Tuning a two-helix minibinder against a Penicillium hemerythrin-like protein

The starting design is a 79-residue minibinder that lays two helices against a largely helical surface of its target, a hemerythrin-like domain-containing protein from Penicillium. All structures and binding outcomes here are computed predictions, and none has been measured in an experiment.

Target sequence: MNRITHTISADHRDLAQCYHRIIDATDENGQTCHQNQFTWQLARHLVGEEVVLFPAMEKYIRDDPVIDEEQQDFHPHPHQQIKEKLEIFQDLHCSDPRFVPTITDLMDDLAVHIHTEETLDLVKLESAITAEESDRLARSFCRTKWFAPTRAHPSMPDRPPYATAAALITAPLDRLKDLFCWWPDPDLYLGPEQEE

Starting binder: SDREAKRARLERRAAHYREMIAELKEVIAEAKEYLAIVRAAGDDPDAEEELETLILVAEDMLYNSRWYLRRAERRLARL

The predicted pose of the binder on its target:
Amino acid sequence: MNRITHTISADHRDLAQCYHRIIDATDENGQTCHQNQFTWQLARHLVGEEVVLFPAMEKYIRDDPVIDEEQQDFHPHPHQQIKEKLEIFQDLHCSDPRFVPTITDLMDDLAVHIHTEETLDLVKLESAITAEESDRLARSFCRTKWFAPTRAHPSMPDRPPYATAAALITAPLDRLKDLFCWWPDPDLYLGPEQEE
Amino acid sequence: SDREAKRARLERRAAHYREMIAELKEVIAEAKEYLAIVRAAGDDPDAEEELETLILVAEDMLYNSRWYLRRAERRLARL
Repeated sequence: MNRITHTISADHRDLAQCYHRIIDATDENGQTCHQNQFTWQLARHLVGEEVVLFPAMEKYIRDDPVIDEEQQDFHPHPHQQIKEKLEIFQDLHCSDPRFVPTITDLMDDLAVHIHTEETLDLVKLESAITAEESDRLARSFCRTKWFAPTRAHPSMPDRPPYATAAALITAPLDRLKDLFCWWPDPDLYLGPEQEE
Repeated sequence: SDREAKRARLERRAAHYREMIAELKEVIAEAKEYLAIVRAAGDDPDAEEELETLILVAEDMLYNSRWYLRRAERRLARL
């Protein structure tokens, strides 16, 4: 049986490894290769968390089980700044003077997100769910990543990725990918509106 | 007011998840039609597995969208 915390943490270790390969690369082809791998892994990871992990956290994590749900809402740590920085980074050439500062700044934000998630949020989630539910979430996370976009494409995919050679499958896959872009409710992750 | 702002946010959330639910239902229905075609042909087990997996992903998203909608509706009723 898999546990969701192990699945998420393995992704985090892989991302850190990709980051170090970007920094340590000795030529432009290596930097670009590792940049593409990092972008692919992070884009998929963020979608899997937003679609699978965050709903589970909001459903099961409570600060005080006797307090009204409205008063104790759990809100996952937002991805918005990470996604914005990835969108910038994924299009930079490795010779651009912004290349290293951008990935370093992104990793600073990602490290805070990872730390909070691994030391607080995932611990709370795992204590609130059964081993069977943890395994179900882990499998759901992996399945979702299989269809997730490979870049930070916030609005629309440029073209459908084809998981099969069959032309008949492309319409529902294309629609699912559009729904990944629409999944995050901006108001959930932005906090109180400025009209106050 | 804060109450008016909270109502507006909850109404936007409810509308968002109603639209998500409608779209997910269509994705699932279309994918099931294609799965039936692929199964009847019986000559592409990789496509069959991928359609089955796509349906599972969409069904998980549908369940979570319904949960979010119900929560938003409960909060609106309490305002």

The middle of the interface is hydrophobic. On the binder's second helix, L54, V57 and M61 cover a patch that includes target F147, L176 and F180, while M20 and L24 on the first helix rest against target L179. Salt bridges surround this core: binder E23, E26 and E30 gather around target R175, and binder D60 pairs with target R136 and R143.

The first variant combines Y34N and E50M, and predicted binding is improved. The binder's tyrosine lies against target L168 and P172, whereas asparagine gives up P172 and adds a hydrogen bond to the backbone of L168. At binder position 50, methionine drops the contact with target T164 and keeps I169, a greasy neighbor that should suit it better than it suits glutamate. Either change could be responsible, and both are carried forward in the current lead.

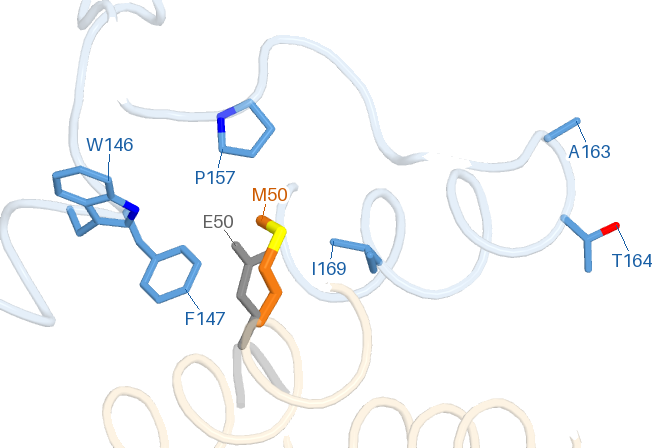
E50M, with the old side chain in gray, the new one in orange, and target residues including T164 and I169 in blue. Dashes in these pictures mark polar contacts in a single prediction; the text follows the consensus of the predictions, so the two can differ.

L10N with R13Q is predicted to be harmful. Binder L10 only grazes target D73, and asparagine finds no lasting partner. Binder R13 has a salt bridge to target D185, which neutral glutamine reduces to a faint touch. The lost charge pair is the likelier cost.

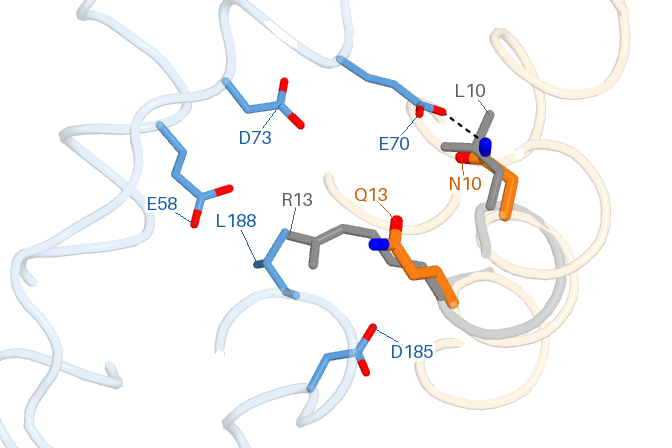
R13Q and L10N, shown with target residues including D73 and D185.

With N34K and V57I, predicted binding is reduced. Lysine stays beside target L168 but loses the backbone hydrogen bond. Isoleucine meets the same target residues as valine: R143, T144, F147, L176 and F180. Elsewhere, binder N64 loses its hydrogen bond to the backbone of target V51, so the extra bulk may be nudging the helix out of place.

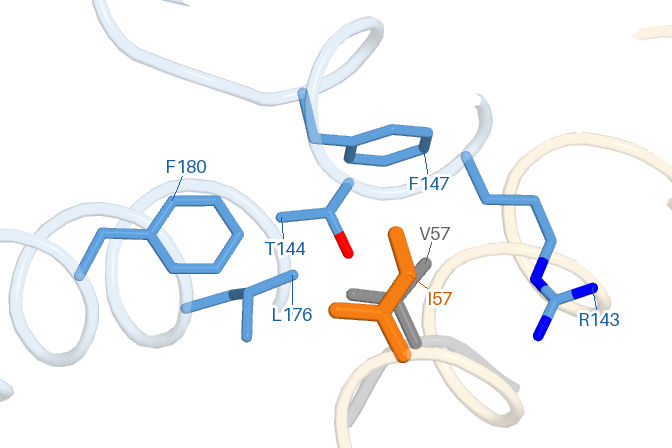
V57I among target R143, T144, F147, L176 and F180.

Pairing E30D with N34F has a negative predicted effect. The shorter aspartate preserves the salt bridge to target R175. Phenylalanine touches target L168 and P172, much as the original tyrosine does, but its ring cannot make asparagine's backbone hydrogen bond. Binder A31 and I37 also lose their contacts with this patch, suggesting a looser local fit.

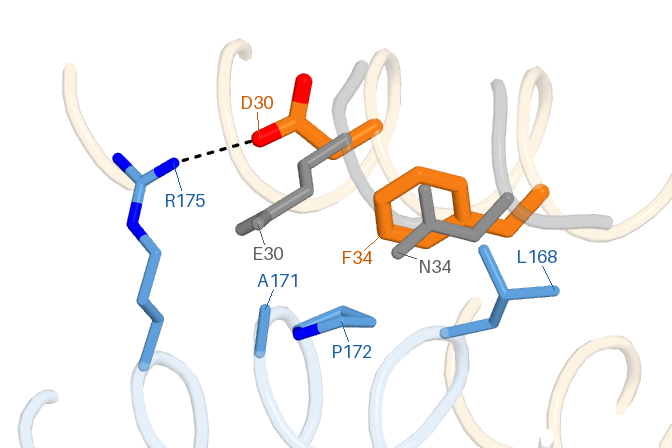
N34F and E30D beside target L168, A171, P172 and R175.

E30W and A31R together are predicted to be strongly deleterious. In the current lead, binder E30 pairs with target R175 and the small A31 sits against target P172. The variant cannot be placed reliably on the target, so its contacts are unknown. Two large side chains may simply not fit where the helix approaches so closely.

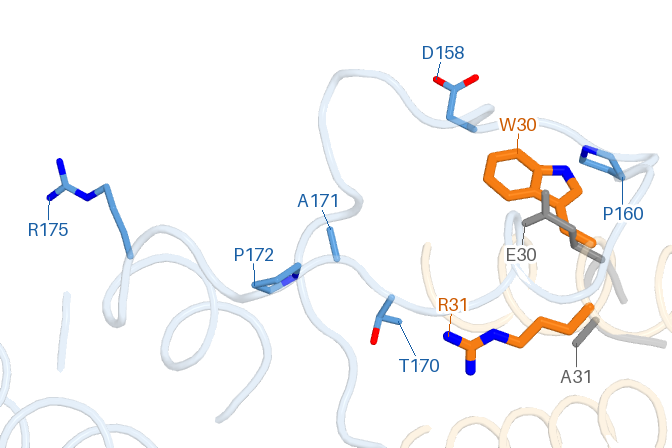
E30W and A31R, with target residues including P172 and R175.

The next variant carries R12M and R78F, and predicted binding falls. Binder R12 forms a salt bridge with target D187, and binder R78 forms one with target E69. Methionine merely brushes target P186, and phenylalanine makes no persistent contact. Two charge pairs appear to have been traded for almost no hydrophobic packing.

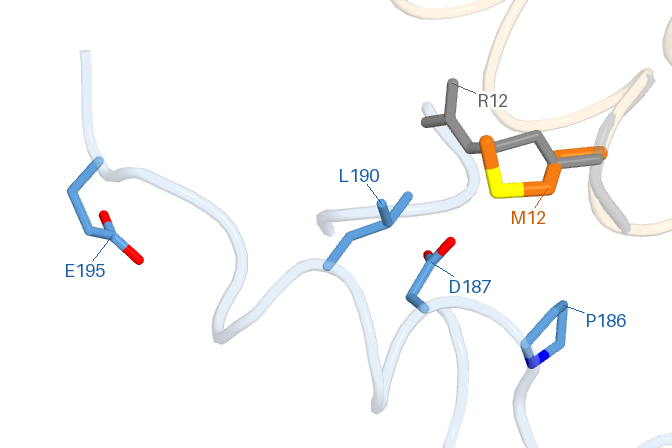
R12M near target P186, D187, L190 and E195.

For L51H with Y63F, predicted binding is greatly reduced. Binder position 63 only skims target K59 with either ring. At position 51, histidine keeps leucine's contact with target I169 and adds L168, but this puts a polar ring against two hydrophobic side chains. That mismatch is a plausible cause, although binder R78 also loses its salt bridge to target E69.

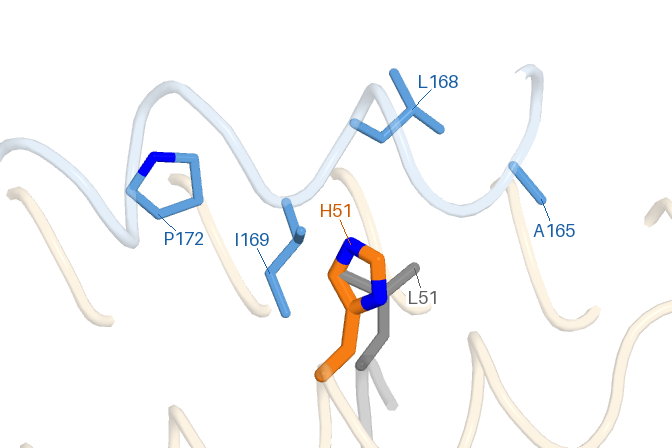
L51H beside target A165, L168, I169 and P172.

L24F plus R71K is predicted to be deleterious. Locally, little seems amiss: phenylalanine keeps target L179 and reaches L176, while lysine keeps the salt bridge to target E58 and touches Q72. However, binder M20 and M61 lose contact with target L179, and binder V57 loses target F180. The larger ring may be gaining its contact at the expense of its neighbors in the core.

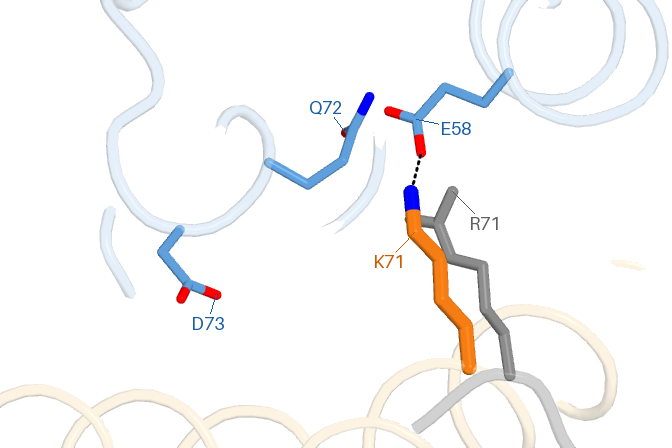
R71K with target E58, Q72 and D73.

Combining L24M and A58R gives a strongly negative predicted effect. In the current lead, binder L24 rests on target L179, and binder A58 just reaches target L176. No dependable arrangement emerges for the variant. Pointing a long, charged arginine into this hydrophobic patch seems more disruptive than swapping leucine for methionine, but the two are not tested separately.

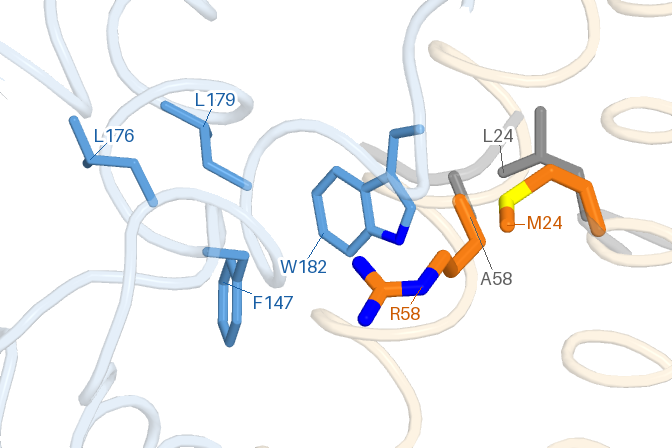
A58R and L24M, shown with target F147, L176, L179 and W182.

L54M, made alone, is predicted to be beneficial. Methionine retains leucine's contacts with target F147, P172 and L173 and gives up L176. Binder V57 also loses target L176, and binder A31 loses target P172, so the contacts do not explain the gain. A flexible, unbranched side chain may settle more comfortably into this pocket. M54 joins the current lead.

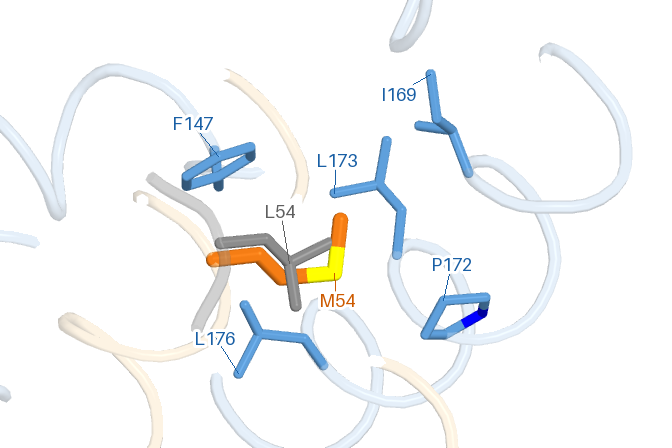
L54M among target F147, I169, P172, L173 and L176.

Predicted binding is reduced by E30P with D46K. Binder position 46 has no stable partner before or after. At position 30, proline loses both the contact with target P172 and the salt bridge to R175, and binder E26 loses its own bridge to that arginine. Proline lacks the backbone NH that a helix uses for hydrogen bonding, so local distortion may add to the cost.

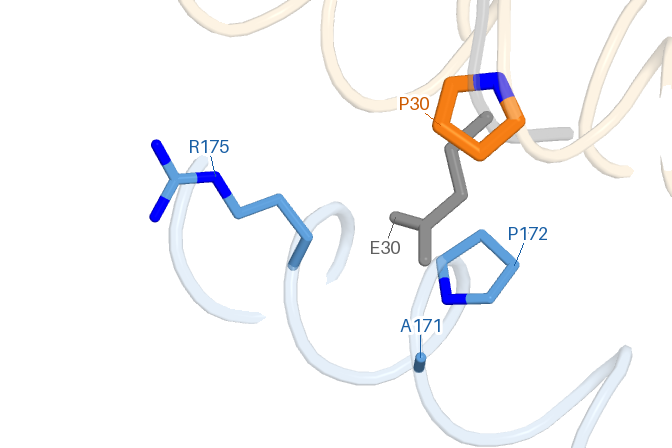
E30P next to target A171, P172 and R175.

A variant with M54F and R75K is predicted to be harmful. Phenylalanine keeps methionine's partners and adds target L176, while lysine exchanges a contact with target E70 for a salt bridge to D73. Farther away, binder H16 loses its hydrogen bond to the backbone of target W183 and its contact with D185. A rigid ring in the core could be shifting the binder, though the lysine may also contribute.

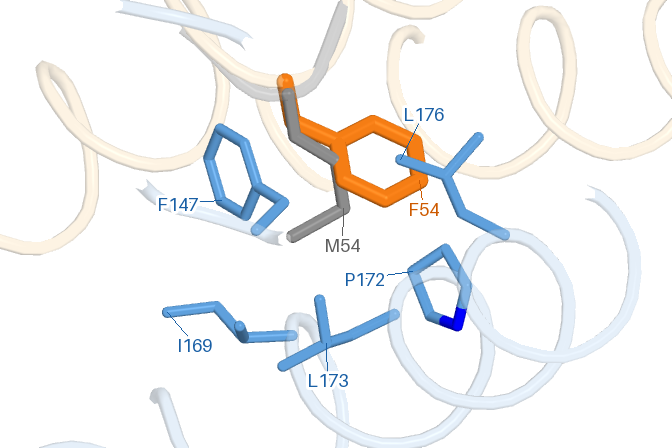
M54F among target F147, I169, P172, L173 and L176.

With V27F and L51V, predicted binding drops sharply. Binder V27 touches target R175, and phenylalanine spreads onto P172, L176 and L179 as well. Meanwhile, binder L24 loses target L179, binder E30 loses target P172, and binder Y68 loses its hydrogen bond to target E58. The shortened side chain at position 51 hardly reaches target I169. Crowding at one site and underfilling at the other could both matter.

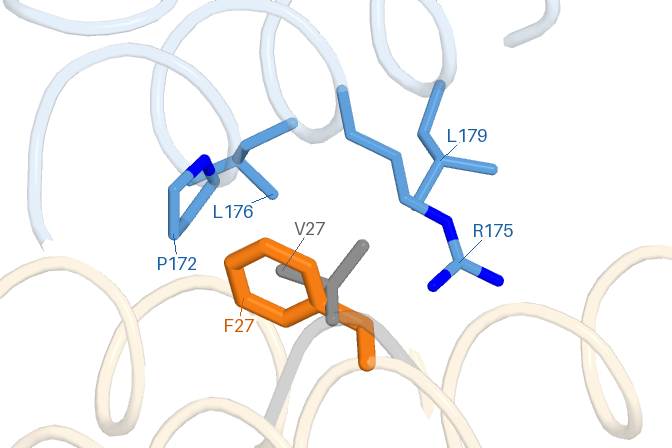
V27F with target P172, R175, L176 and L179.

The single change N64K is predicted to be severely harmful. Binder N64 tucks against target P55 and W183 and makes a hydrogen bond to the backbone of V51. With lysine there, the binder has no trustworthy modelled placement. This outcome belongs to one position, and it suggests that the site needs a compact, neutral amide and has little room for a long, charged chain.

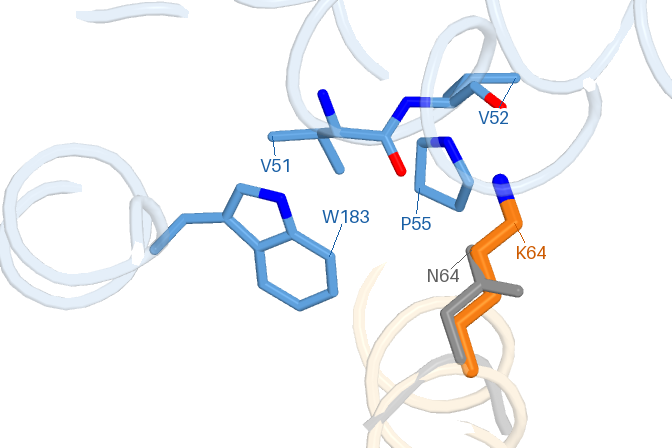
N64K, with the variant laid onto the earlier design's pose, beside target V51, V52, P55 and W183.

For E23Y on its own, the predicted effect is negative. Tyrosine keeps the contact with target L179, lies against R175 and W182, and hydrogen bonds to the backbone of R175. It gives up glutamate's salt bridge to that arginine, however, and binder H16 loses its hydrogen bonds to the backbone of target W182 and W183. These losses seem to outweigh the gains, which include a distant salt bridge from binder R9 to target E70.

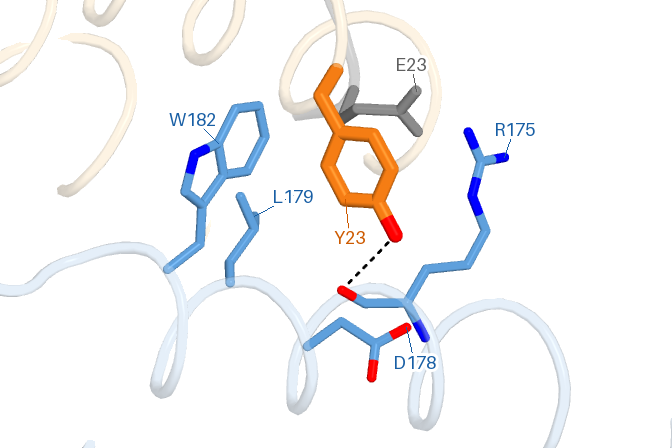
E23Y near target R175, D178, L179 and W182.

V38N together with A58L is predicted to be helpful. Asparagine maintains valine's contact with target L168. Leucine makes real contact with target L176, which alanine scarcely reaches, and binder V57 and M61 now meet L176 too. Binder V27 gains target P172, while binder M50 loses target F147. Better filling around L176 is an appealing explanation, though neither change is isolated. Both enter the current lead.

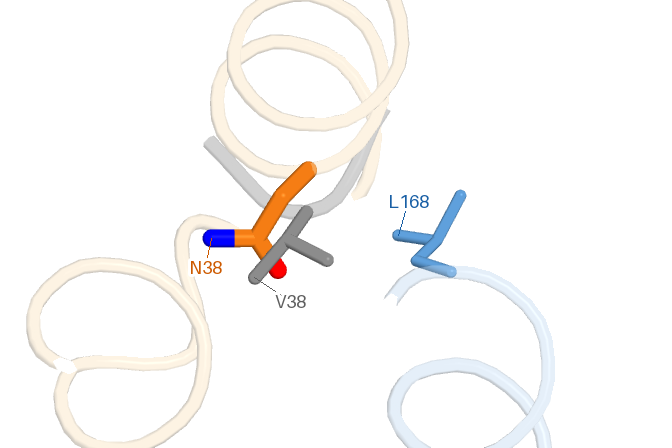
V38N beside target L168.

With V27Y and N34M, predicted binding is much reduced. Tyrosine leaves target P172, reaches L179 and hydrogen bonds to the backbone of R175, while binder E23 loses its contact with L179. Methionine touches target L168 and P172 but forfeits the backbone hydrogen bond, and binder N38 loses L168. As with V27F, a ring at position 27 may displace its neighbors, and the missing hydrogen bond could compound the problem.

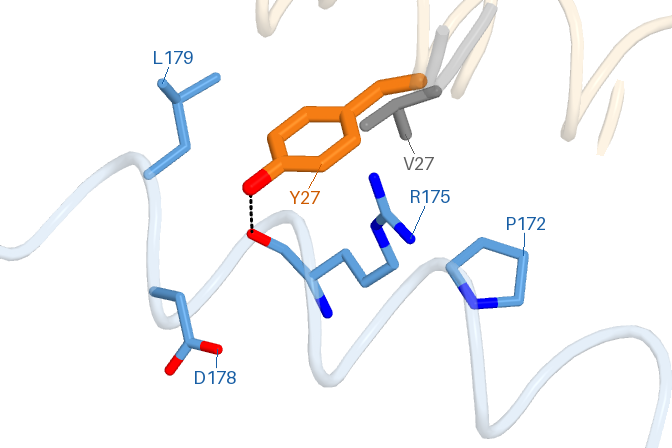
V27Y with target P172, R175, D178 and L179.

The best design overall carries Y34N, V38N, E50M, L54M and A58L. Its predicted binding is greatly improved over the start, and its interface is modelled with confidence.

Final binder: SDREAKRARLERRAAHYREMIAELKEVIAEAKENLAINRAAGDDPDAEEMLETMILVLEDMLYNSRWYLRRAERRLARL

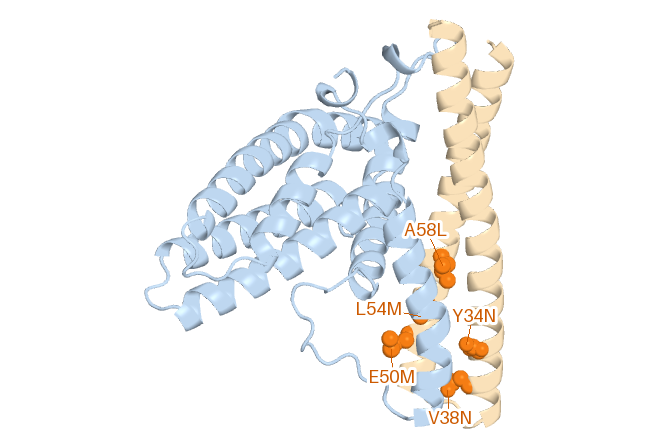
The whole final complex, with the target in pale blue, the binder in pale orange, and side chains that differ from the start as orange spheres.

The predictions favor a binder that covers the target's hydrophobic patch around F147, L173, L176, L179 and F180 with nonaromatic side chains: methionine at binder positions 54 and 61, valine at 27 and 57, and leucine at 24 and 58. Among these, only M54 has its benefit shown in isolation, and M61 is never varied. Near target I169, the favored design has methionine at 50 and keeps leucine at 51.

Around that core, the predictions favor compact polar residues that reach the target's backbone: binder N64 to V51, N34 to L168, and H16 to W182 and W183. They also favor matched charges, with binder glutamates at 23, 26 and 30 facing target R175 and arginines at 12 and 13 facing target D187 and D185. The best design likewise keeps binder D60 against target R136 and R143, and binder R71 and R75 against the acidic patch at target E58 and D73.

The clearest things to avoid are lysine at 64 and tyrosine at 23, each predicted to be harmful alone. Paired changes also argue against aromatic rings at 24, 27 and 54, arginine at 31 or 58, and replacing E30 or N34. On this surface, a larger side chain that touches more of the target often comes with weaker predicted binding when its neighbors lose their own contacts.